# Side-chain changes in a nanobody against a rust fungus hydrophobin

A phenylalanine on a strand near the target's C-terminus marked this binding site, with the nanobody's binding loops gathered around its ring. The target was a hydrophobin from Puccinia graminis f. sp. tritici, the wheat stem rust fungus.

Target sequence: MQLYQSNLLAVMMVLVGITSAKFPCPGEKSYGGCGVEDKNGGRATMIMTPAYSSSRGSFTCAKIKVNNEYSKVAACCVPTAMDKLDPAIGGKRLAMGDYHNMCNFVSDVANPPQ

Starting nanobody: QVQLVETGGGLVQAGGSLRLSCVASGGTYRLAEVGWFRQAPGKERDFVAGINSSGSSTYYQDSVKGRFTISRDNAKNTVYLQMNSLKPEDTAVYYCKASFQSVSNPFLAIVVWGRGTLVTVSS

Predicted structure:
Amino acid sequence: MQLYQSNLLAVMMVLVGITSAKFPCPGEKSYGGCGVEDKNGGRATMIMTPAYSSSRGSFTCAKIKVNNEYSKVAACCVPTAMDKLDPAIGGKRLAMGDYHNMCNFVSDVANPPQ
Amino acid sequence: QVQLVETGGGLVQAGGSLRLSCVASGGTYRLAEVGWFRQAPGKERDFVAGINSSGSSTYYQDSVKGRFTISRDNAKNTVYLQMNSLKPEDTAVYYCKASFQSVSNPFLAIVVWGRGTLVTVSS
Repeated sequence: MQLYQSNLLAVMMVLVGITSAKFPCPGEKSYGGCGVEDKNGGRATMIMTPAYSSSRGSFTCAKIKVNNEYSKVAACCVPTAMDKLDPAIGGKRLAMGDYHNMCNFVSDVANPPQ
Repeated sequence: QVQLVETGGGLVQAGGSLRLSCVASGGTYRLAEVGWFRQAPGKERDFVAGINSSGSSTYYQDSVKGRFTISRDNAKNTVYLQMNSLKPEDTAVYYCKASFQSVSNPFLAIVVWGRGTLVTVSS
């Protein structure tokens, strides 16, 4: 009984936490990006930073912070969406129209709070 | 496969209203992030309004804020653009762009553009 319960908890943790972490960018927007919304000042922007990449062209936004927040959005972008990062916020601030034009949404990102 | 079709365009007098619909089909994918764009003759395509995947956030170009409202009905796989207080400068072909997420793997997504619907606002 103890072993069975422990194994179930481990399997459930793996299924919840790990399997949603990586995404491909197979189209012409081939650069993975991670973003957060910023609604300060009344005009919404998306702050984008490059995703971590693997050798096989997969990307992850796991544990990436942008503007002092864990990223909330994973997207596939053109490189100019993320080519001149502002070090004060760790990303490139895009007007929402530019984000929608330069990037294709992939998924919401689940990051653990810490 | 997945498709997007815009409806609701037409001719309307200034001050009038139209409701555009962006209807998605594709049973193995779910509708995620959606944006409305417009293109006037001789102009670049311009962002109008967007709604995030959950529907919790909406965004508007400054020139339409307060007049246009984007909303979604996930049961019908449809996103709407309610356009009130229309002006001649709102005349354009309106396009929706949507991300579709695979139901079986939410990190697999495709993006589709609709064919567009013409909105003409006369003086």

That residue was target Phe105, and it lay against binder Ala32 and Glu33 in CDR1, Ser53 in CDR2 and Ser99 in CDR3. Numbering ran sequentially along each chain, without an antibody scheme. All structures and shifts in binding came from computer predictions, not laboratory measurements. Each design was compared with the parent sequence, meaning the best one so far.

## Ser57Tyr and Leu108Arg

Together, Ser57Tyr and Leu108Arg made predicted affinity much lower. Binder Ser57 in CDR2 had hydrogen-bonded to target Glu37, while Leu108 in CDR3 had rested on target Pro24. The new complex could not be modelled reliably, and neither change could be blamed individually.

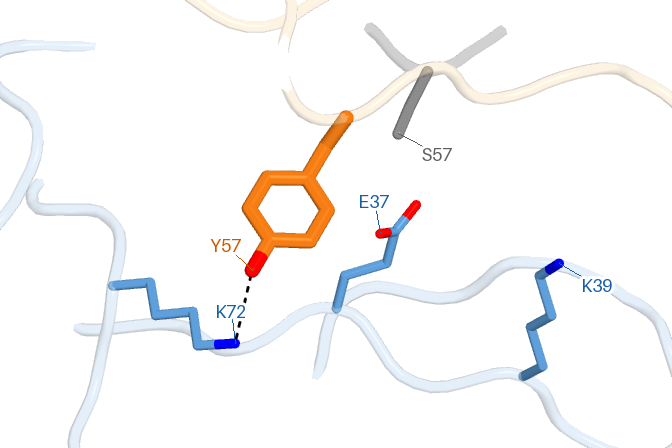
Ser57Tyr, with the old side chain in gray, the new in orange, and target Glu37, Lys39 and Lys72 in blue. These views use one predicted model apiece and draw its polar contacts as dashes; only those that persist from model to model count as bonds in the text.

## Ser99Asn

Predicted affinity fell sharply with Ser99Asn. The serine had touched target Phe105 and hydrogen-bonded to its backbone. The longer asparagine may not have fitted so close to the strand, although no dependable binding geometry emerged to confirm this.

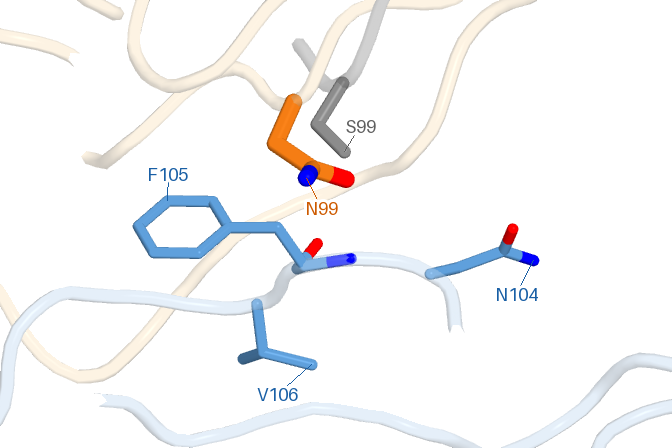
Ser99Asn beside target Asn104, Phe105 and Val106.

## Phe107Gly

Phe107Gly gave higher predicted affinity and entered the parent sequence. This CDR3 ring had lain against target Ser20, Phe23 and Ser107, whereas glycine only grazed target Lys22, Phe23, Pro24 and Val106. The sparser contacts did not explain the gain; perhaps a more flexible loop settled more easily.

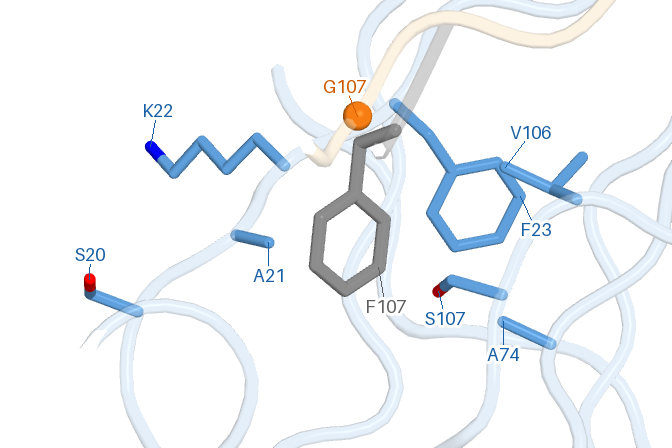
Phe107Gly among target Ser20, Lys22, Phe23, Val106 and Ser107.

## Lys97Ser

With Lys97Ser, predicted affinity was far lower. Despite the nearby positive charge of target Lys29, this CDR3 lysine had hydrogen-bonded to target Asn104 and the backbone of His100 and Cys103. Serine was probably too short to reach them, and the design could not be placed with confidence.

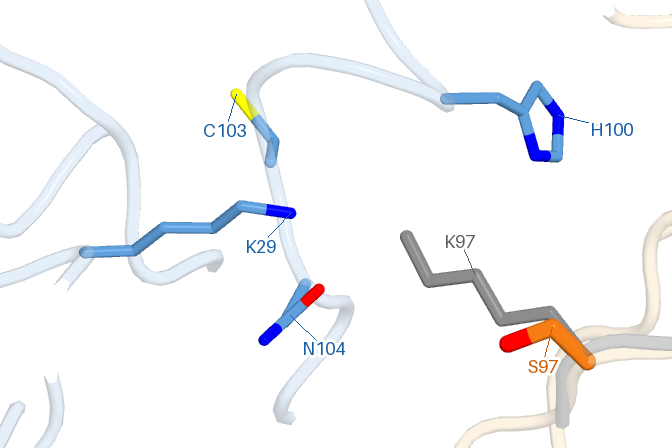
Lys97Ser, overlaid on the earlier design's pose, with target Lys29, His100, Cys103 and Asn104.

## Asn52Arg

Asn52Arg lowered predicted affinity greatly. The CDR2 asparagine had lacked a steady partner, while arginine reached target Phe105 and formed a salt bridge with target Asp108. However, binder Ser53 left Phe105 and binder Leu108 left target Pro24, suggesting that the added bulk disturbed the wider fit.

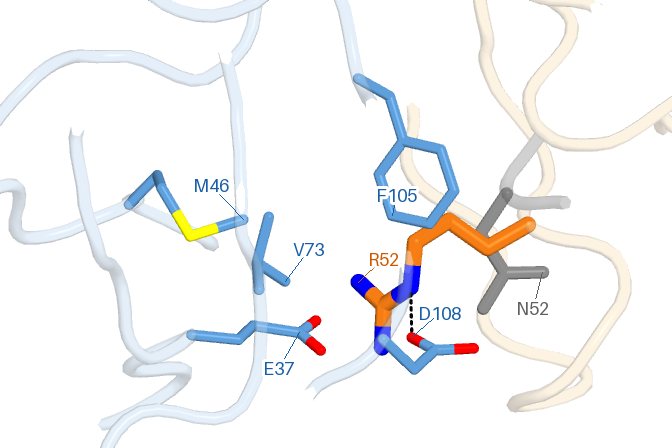
Asn52Arg near target Glu37, Phe105 and Asp108.

## Tyr29Phe

The Tyr29Phe design had much lower predicted affinity. Neither ring at this CDR1 position touched the target consistently, though binder Ser53 lost contact with target Phe105. The contacts left the size of the drop unexplained.

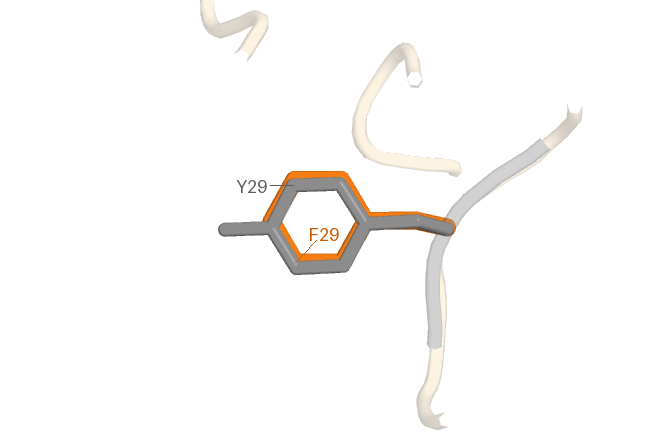
Tyr29Phe, with no target residue near enough to draw.

## Ala109Ser

Ala109Ser left predicted affinity essentially unchanged and was not kept. Either small CDR3 side chain sat against target Val106. Elsewhere, binder Arg30 met target Val16 and binder Gln101 met target Gly17 and Ser107, without evident benefit.

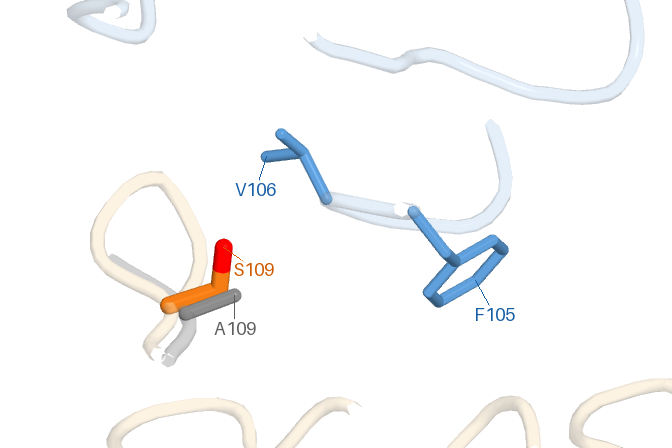
Ala109Ser beside target Phe105 and Val106.

## Ser99Thr

A large drop in predicted affinity followed Ser99Thr. Threonine preserved serine's contacts with target Phe105, and binder Asp46 gained a hydrogen bond to target Asn101. Yet binder Glu33, Ser53 and Leu108 lost their packing against target Tyr99, Phe105 and Pro24, respectively. Taken with Ser99Asn, this suggested little room for even an extra methyl group.

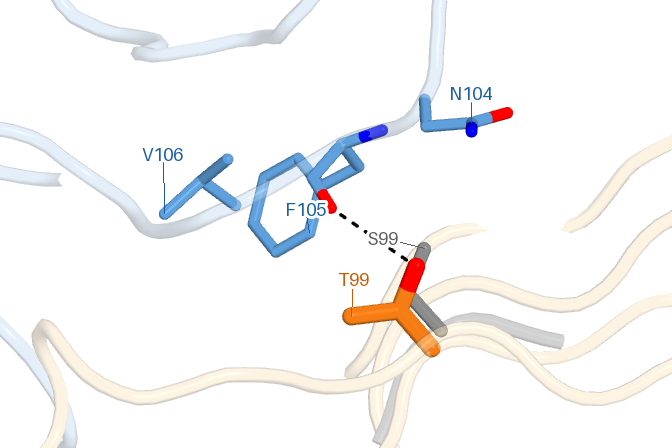
Ser99Thr next to target Asn104, Phe105 and Val106.

## Ser57Thr

Predicted affinity was much lower for Ser57Thr. No trustworthy arrangement of the complex emerged, so the fate of the hydrogen bond to target Glu37 was unknown. Threonine retained a hydroxyl, but its branching close to the backbone may have strained CDR2.

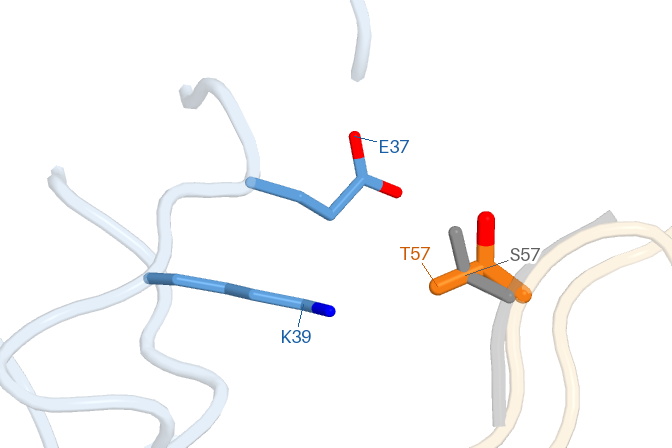
Ser57Thr with target Glu37 and Lys39.

## Tyr59Phe

Tyr59Phe sent predicted affinity far lower. The CDR2 ring still lay against target Glu37, Ala44 and Met96, but without its hydroxyl it could not hydrogen-bond to Glu37. Binder Ser53 also lost its packing, and Ser99 its hydrogen bond, at target Phe105. A donor facing the Glu37 carboxylate therefore seemed important.

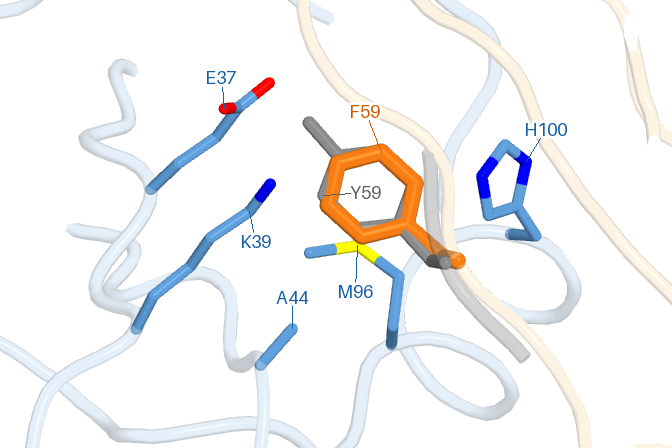
Tyr59Phe among target Glu37, Ala44 and Met96.

## Val111Asn

Predicted affinity held roughly level with Val111Asn, so the parent sequence stayed. Like valine, the CDR3 asparagine touched target Asn104, and it added a hydrogen bond to the backbone of target Phe105 as binder Ser99 lost its own. Binder Ser53 and Thr58 gained bonds to target Asp108 and Lys39, while binder Leu108 left target Pro24. Gains and losses may have cancelled.

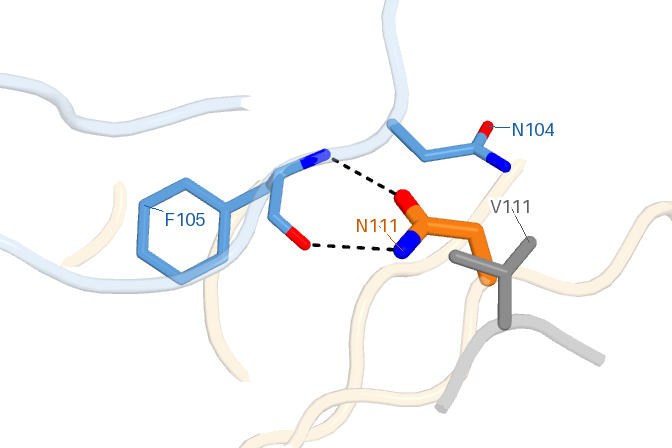
Val111Asn beside target Asn104 and Phe105.

## Tyr59His and Gly107Tyr

Pairing Tyr59His with Gly107Tyr gave higher predicted affinity, and both were carried forward. Histidine, whose ring can donate a hydrogen bond, kept the bond to target Glu37 and the contact with Met96. Where glycine had only brushed the surface, tyrosine settled against target Ala21, Phe23 and Ser107 and bonded to the Asp108 backbone. Binder Gln101 also gained a bond to target Ser107. Neither change could be credited alone.

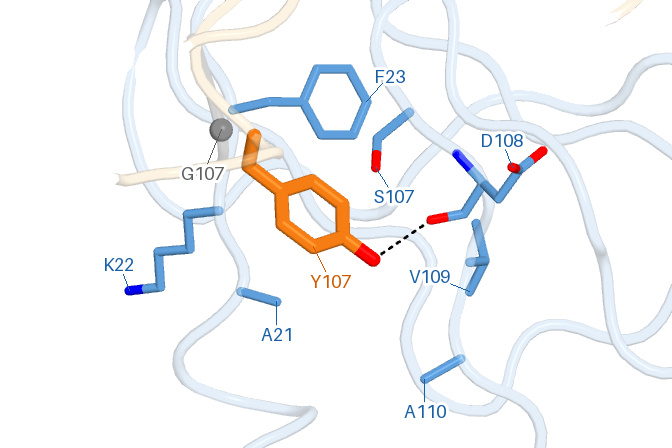
Gly107Tyr with target Ala21, Phe23, Ser107 and Asp108.

## Gly50Phe and Tyr107Phe

Predicted affinity dropped steeply with Gly50Phe and Tyr107Phe. The new CDR2 ring pressed on target His100, which glycine had scarcely reached, while binder residue 107 lost its links to target Ser107 and Asp108. Binder Glu33 lost packing against target Tyr99 and His100, and binder Ser99 its hydrogen bond. Crowding, the missing hydroxyl or both could have been responsible.

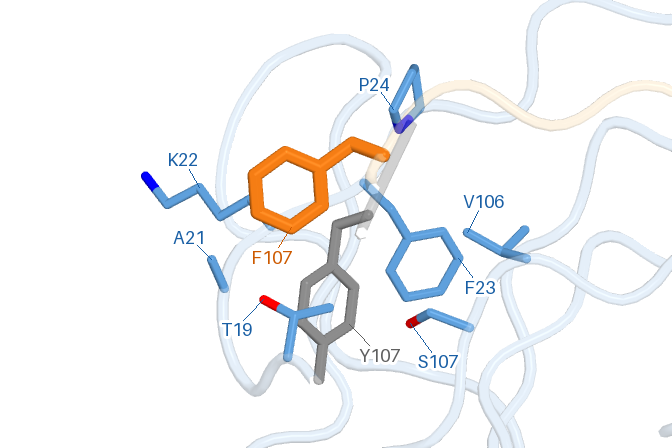
Tyr107Phe near target Ala21, Phe23 and Ser107.

## Pro106Gln

Pro106Gln raised predicted affinity and joined the parent sequence. The CDR3 proline had bonded to target Ser107 through its own backbone. Glutamine hydrogen-bonded to Ser107 and to the backbone of target Asp108. Its amide, able to donate and accept, plausibly suited this polar stretch better.

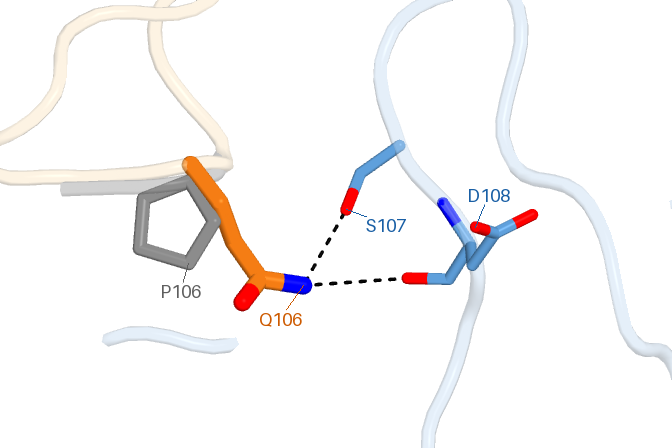
Pro106Gln beside target Ser107 and Asp108.

## Ser56Gly and Val111Asn

The design combining Ser56Gly and Val111Asn had far lower predicted affinity. Glycine gave up a faint CDR2 contact with target Lys39, and asparagine again replaced binder Ser99 in bonding to target Phe105. Binder Ser53 gained contacts, but His59 lost packing against target Glu37, and binder Gln106 its bond to target Ser107. Val111Asn had been neutral in an earlier parent sequence, so either a looser CDR2 or the new context may have mattered.

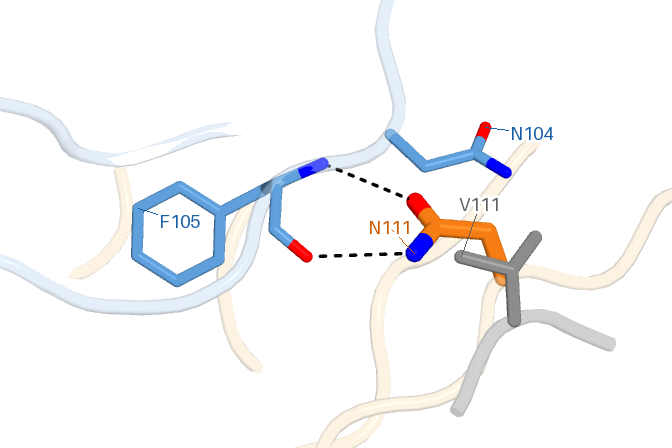
Val111Asn with target Asn104 and Phe105.

## Ala32His and Val34Thr

Much lower predicted affinity accompanied Ala32His and Val34Thr in CDR1. Histidine touched target Phe105 as alanine had, while threonine lost valine's slight contact with target His100. Binder Asp46 gained a bond to target Asn101, but binder Gln106 lost its bonds to target Ser107 and Asp108, hinting that one or both changes shifted the whole interface.

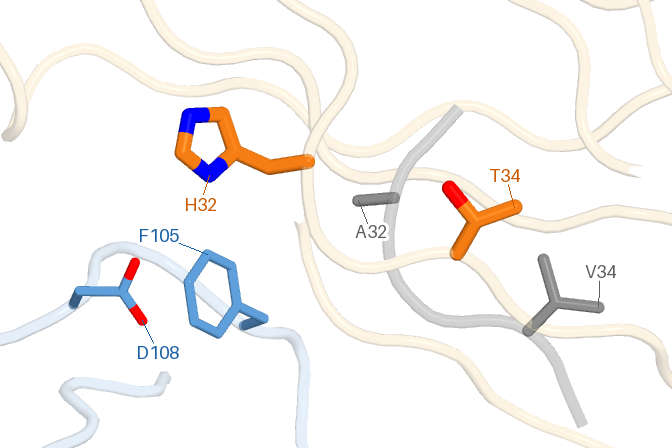
Ala32His and Val34Thr with target Phe105 and Asp108.

## Gly50Ile and Ser53Gly

Gly50Ile with Ser53Gly made little difference to predicted affinity, and neither was retained. Isoleucine leaned on target His100, while the new glycine shed serine's light contacts with target Phe105 and Asp108. New hydrogen bonds from binder Asp46 and Phe47 to target Asn101 may have offset binder Glu33's lost contacts with target Tyr99 and His100.

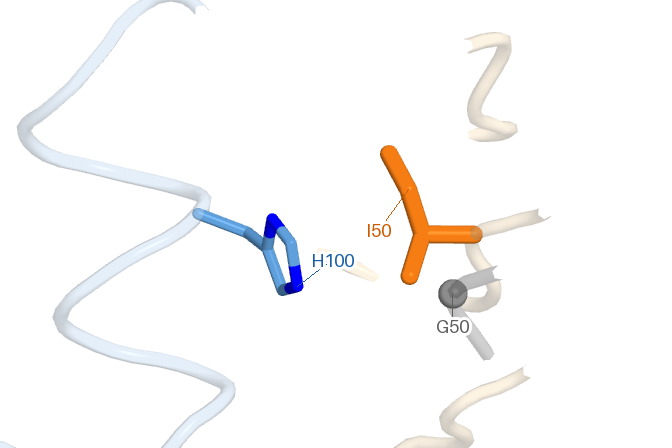
Gly50Ile next to target His100.

## Ser57Lys

After Ser57Lys, predicted affinity was about the same, and serine stayed. Lysine lay along target Glu37 and replaced the hydrogen bond with a salt bridge. The cost of restraining and partly dehydrating a long, charged side chain may have balanced that attraction.

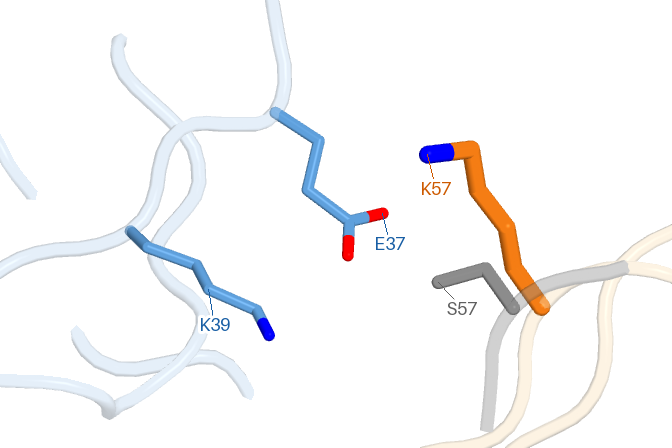
Ser57Lys near target Glu37 and Lys39.

## The best design and what the predictions favored

The best design carried Tyr59His, Pro106Gln and Phe107Tyr, and its predicted affinity was far higher than the starting nanobody's, with a confidently modelled interface.

Final sequence: QVQLVETGGGLVQAGGSLRLSCVASGGTYRLAEVGWFRQAPGKERDFVAGINSSGSSTHYQDSVKGRFTISRDNAKNTVYLQMNSLKPEDTAVYYCKASFQSVSNQYLAIVVWGRGTLVTVSS

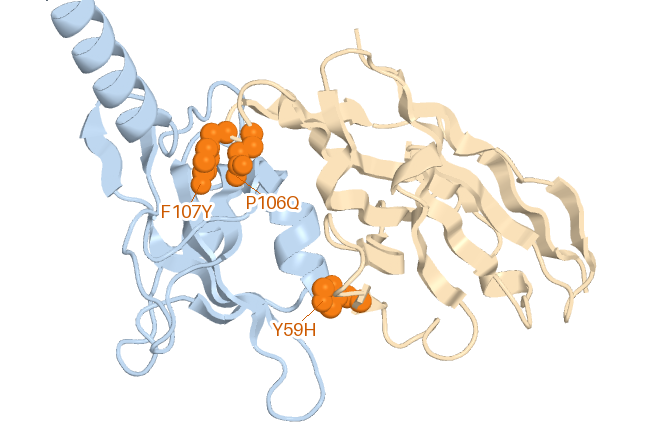
The whole final complex, with the target in pale blue, the binder in pale orange and side chains differing from the start as orange spheres.

The predictions favored a CDR3 that hydrogen-bonded along the target strand from Cys103 to Asp108. On the binder, that meant a long lysine at 97, a compact serine at 99 and glutamines at 101 and 106. Tyrosine at 107 offered a ring for target Phe23 together with a polar tip, although it was never tested alone.

Across the site, target Glu37 appeared to want a hydrogen-bond donor at binder position 59, either tyrosine or histidine, and accepted serine or lysine at 57. Binder Glu33 and framework Phe37 and Phe47 covered the helix around target His100, while binder Ala32 rested on target Phe105.

The predictions disfavored enlarging binder Ser99, shortening Lys97, placing threonine at 57 or arginine at 52, and substituting phenylalanine at 29 or 59. Added contacts brought no predicted gain in several designs that lost others elsewhere, and even chemically conservative changes could be costly.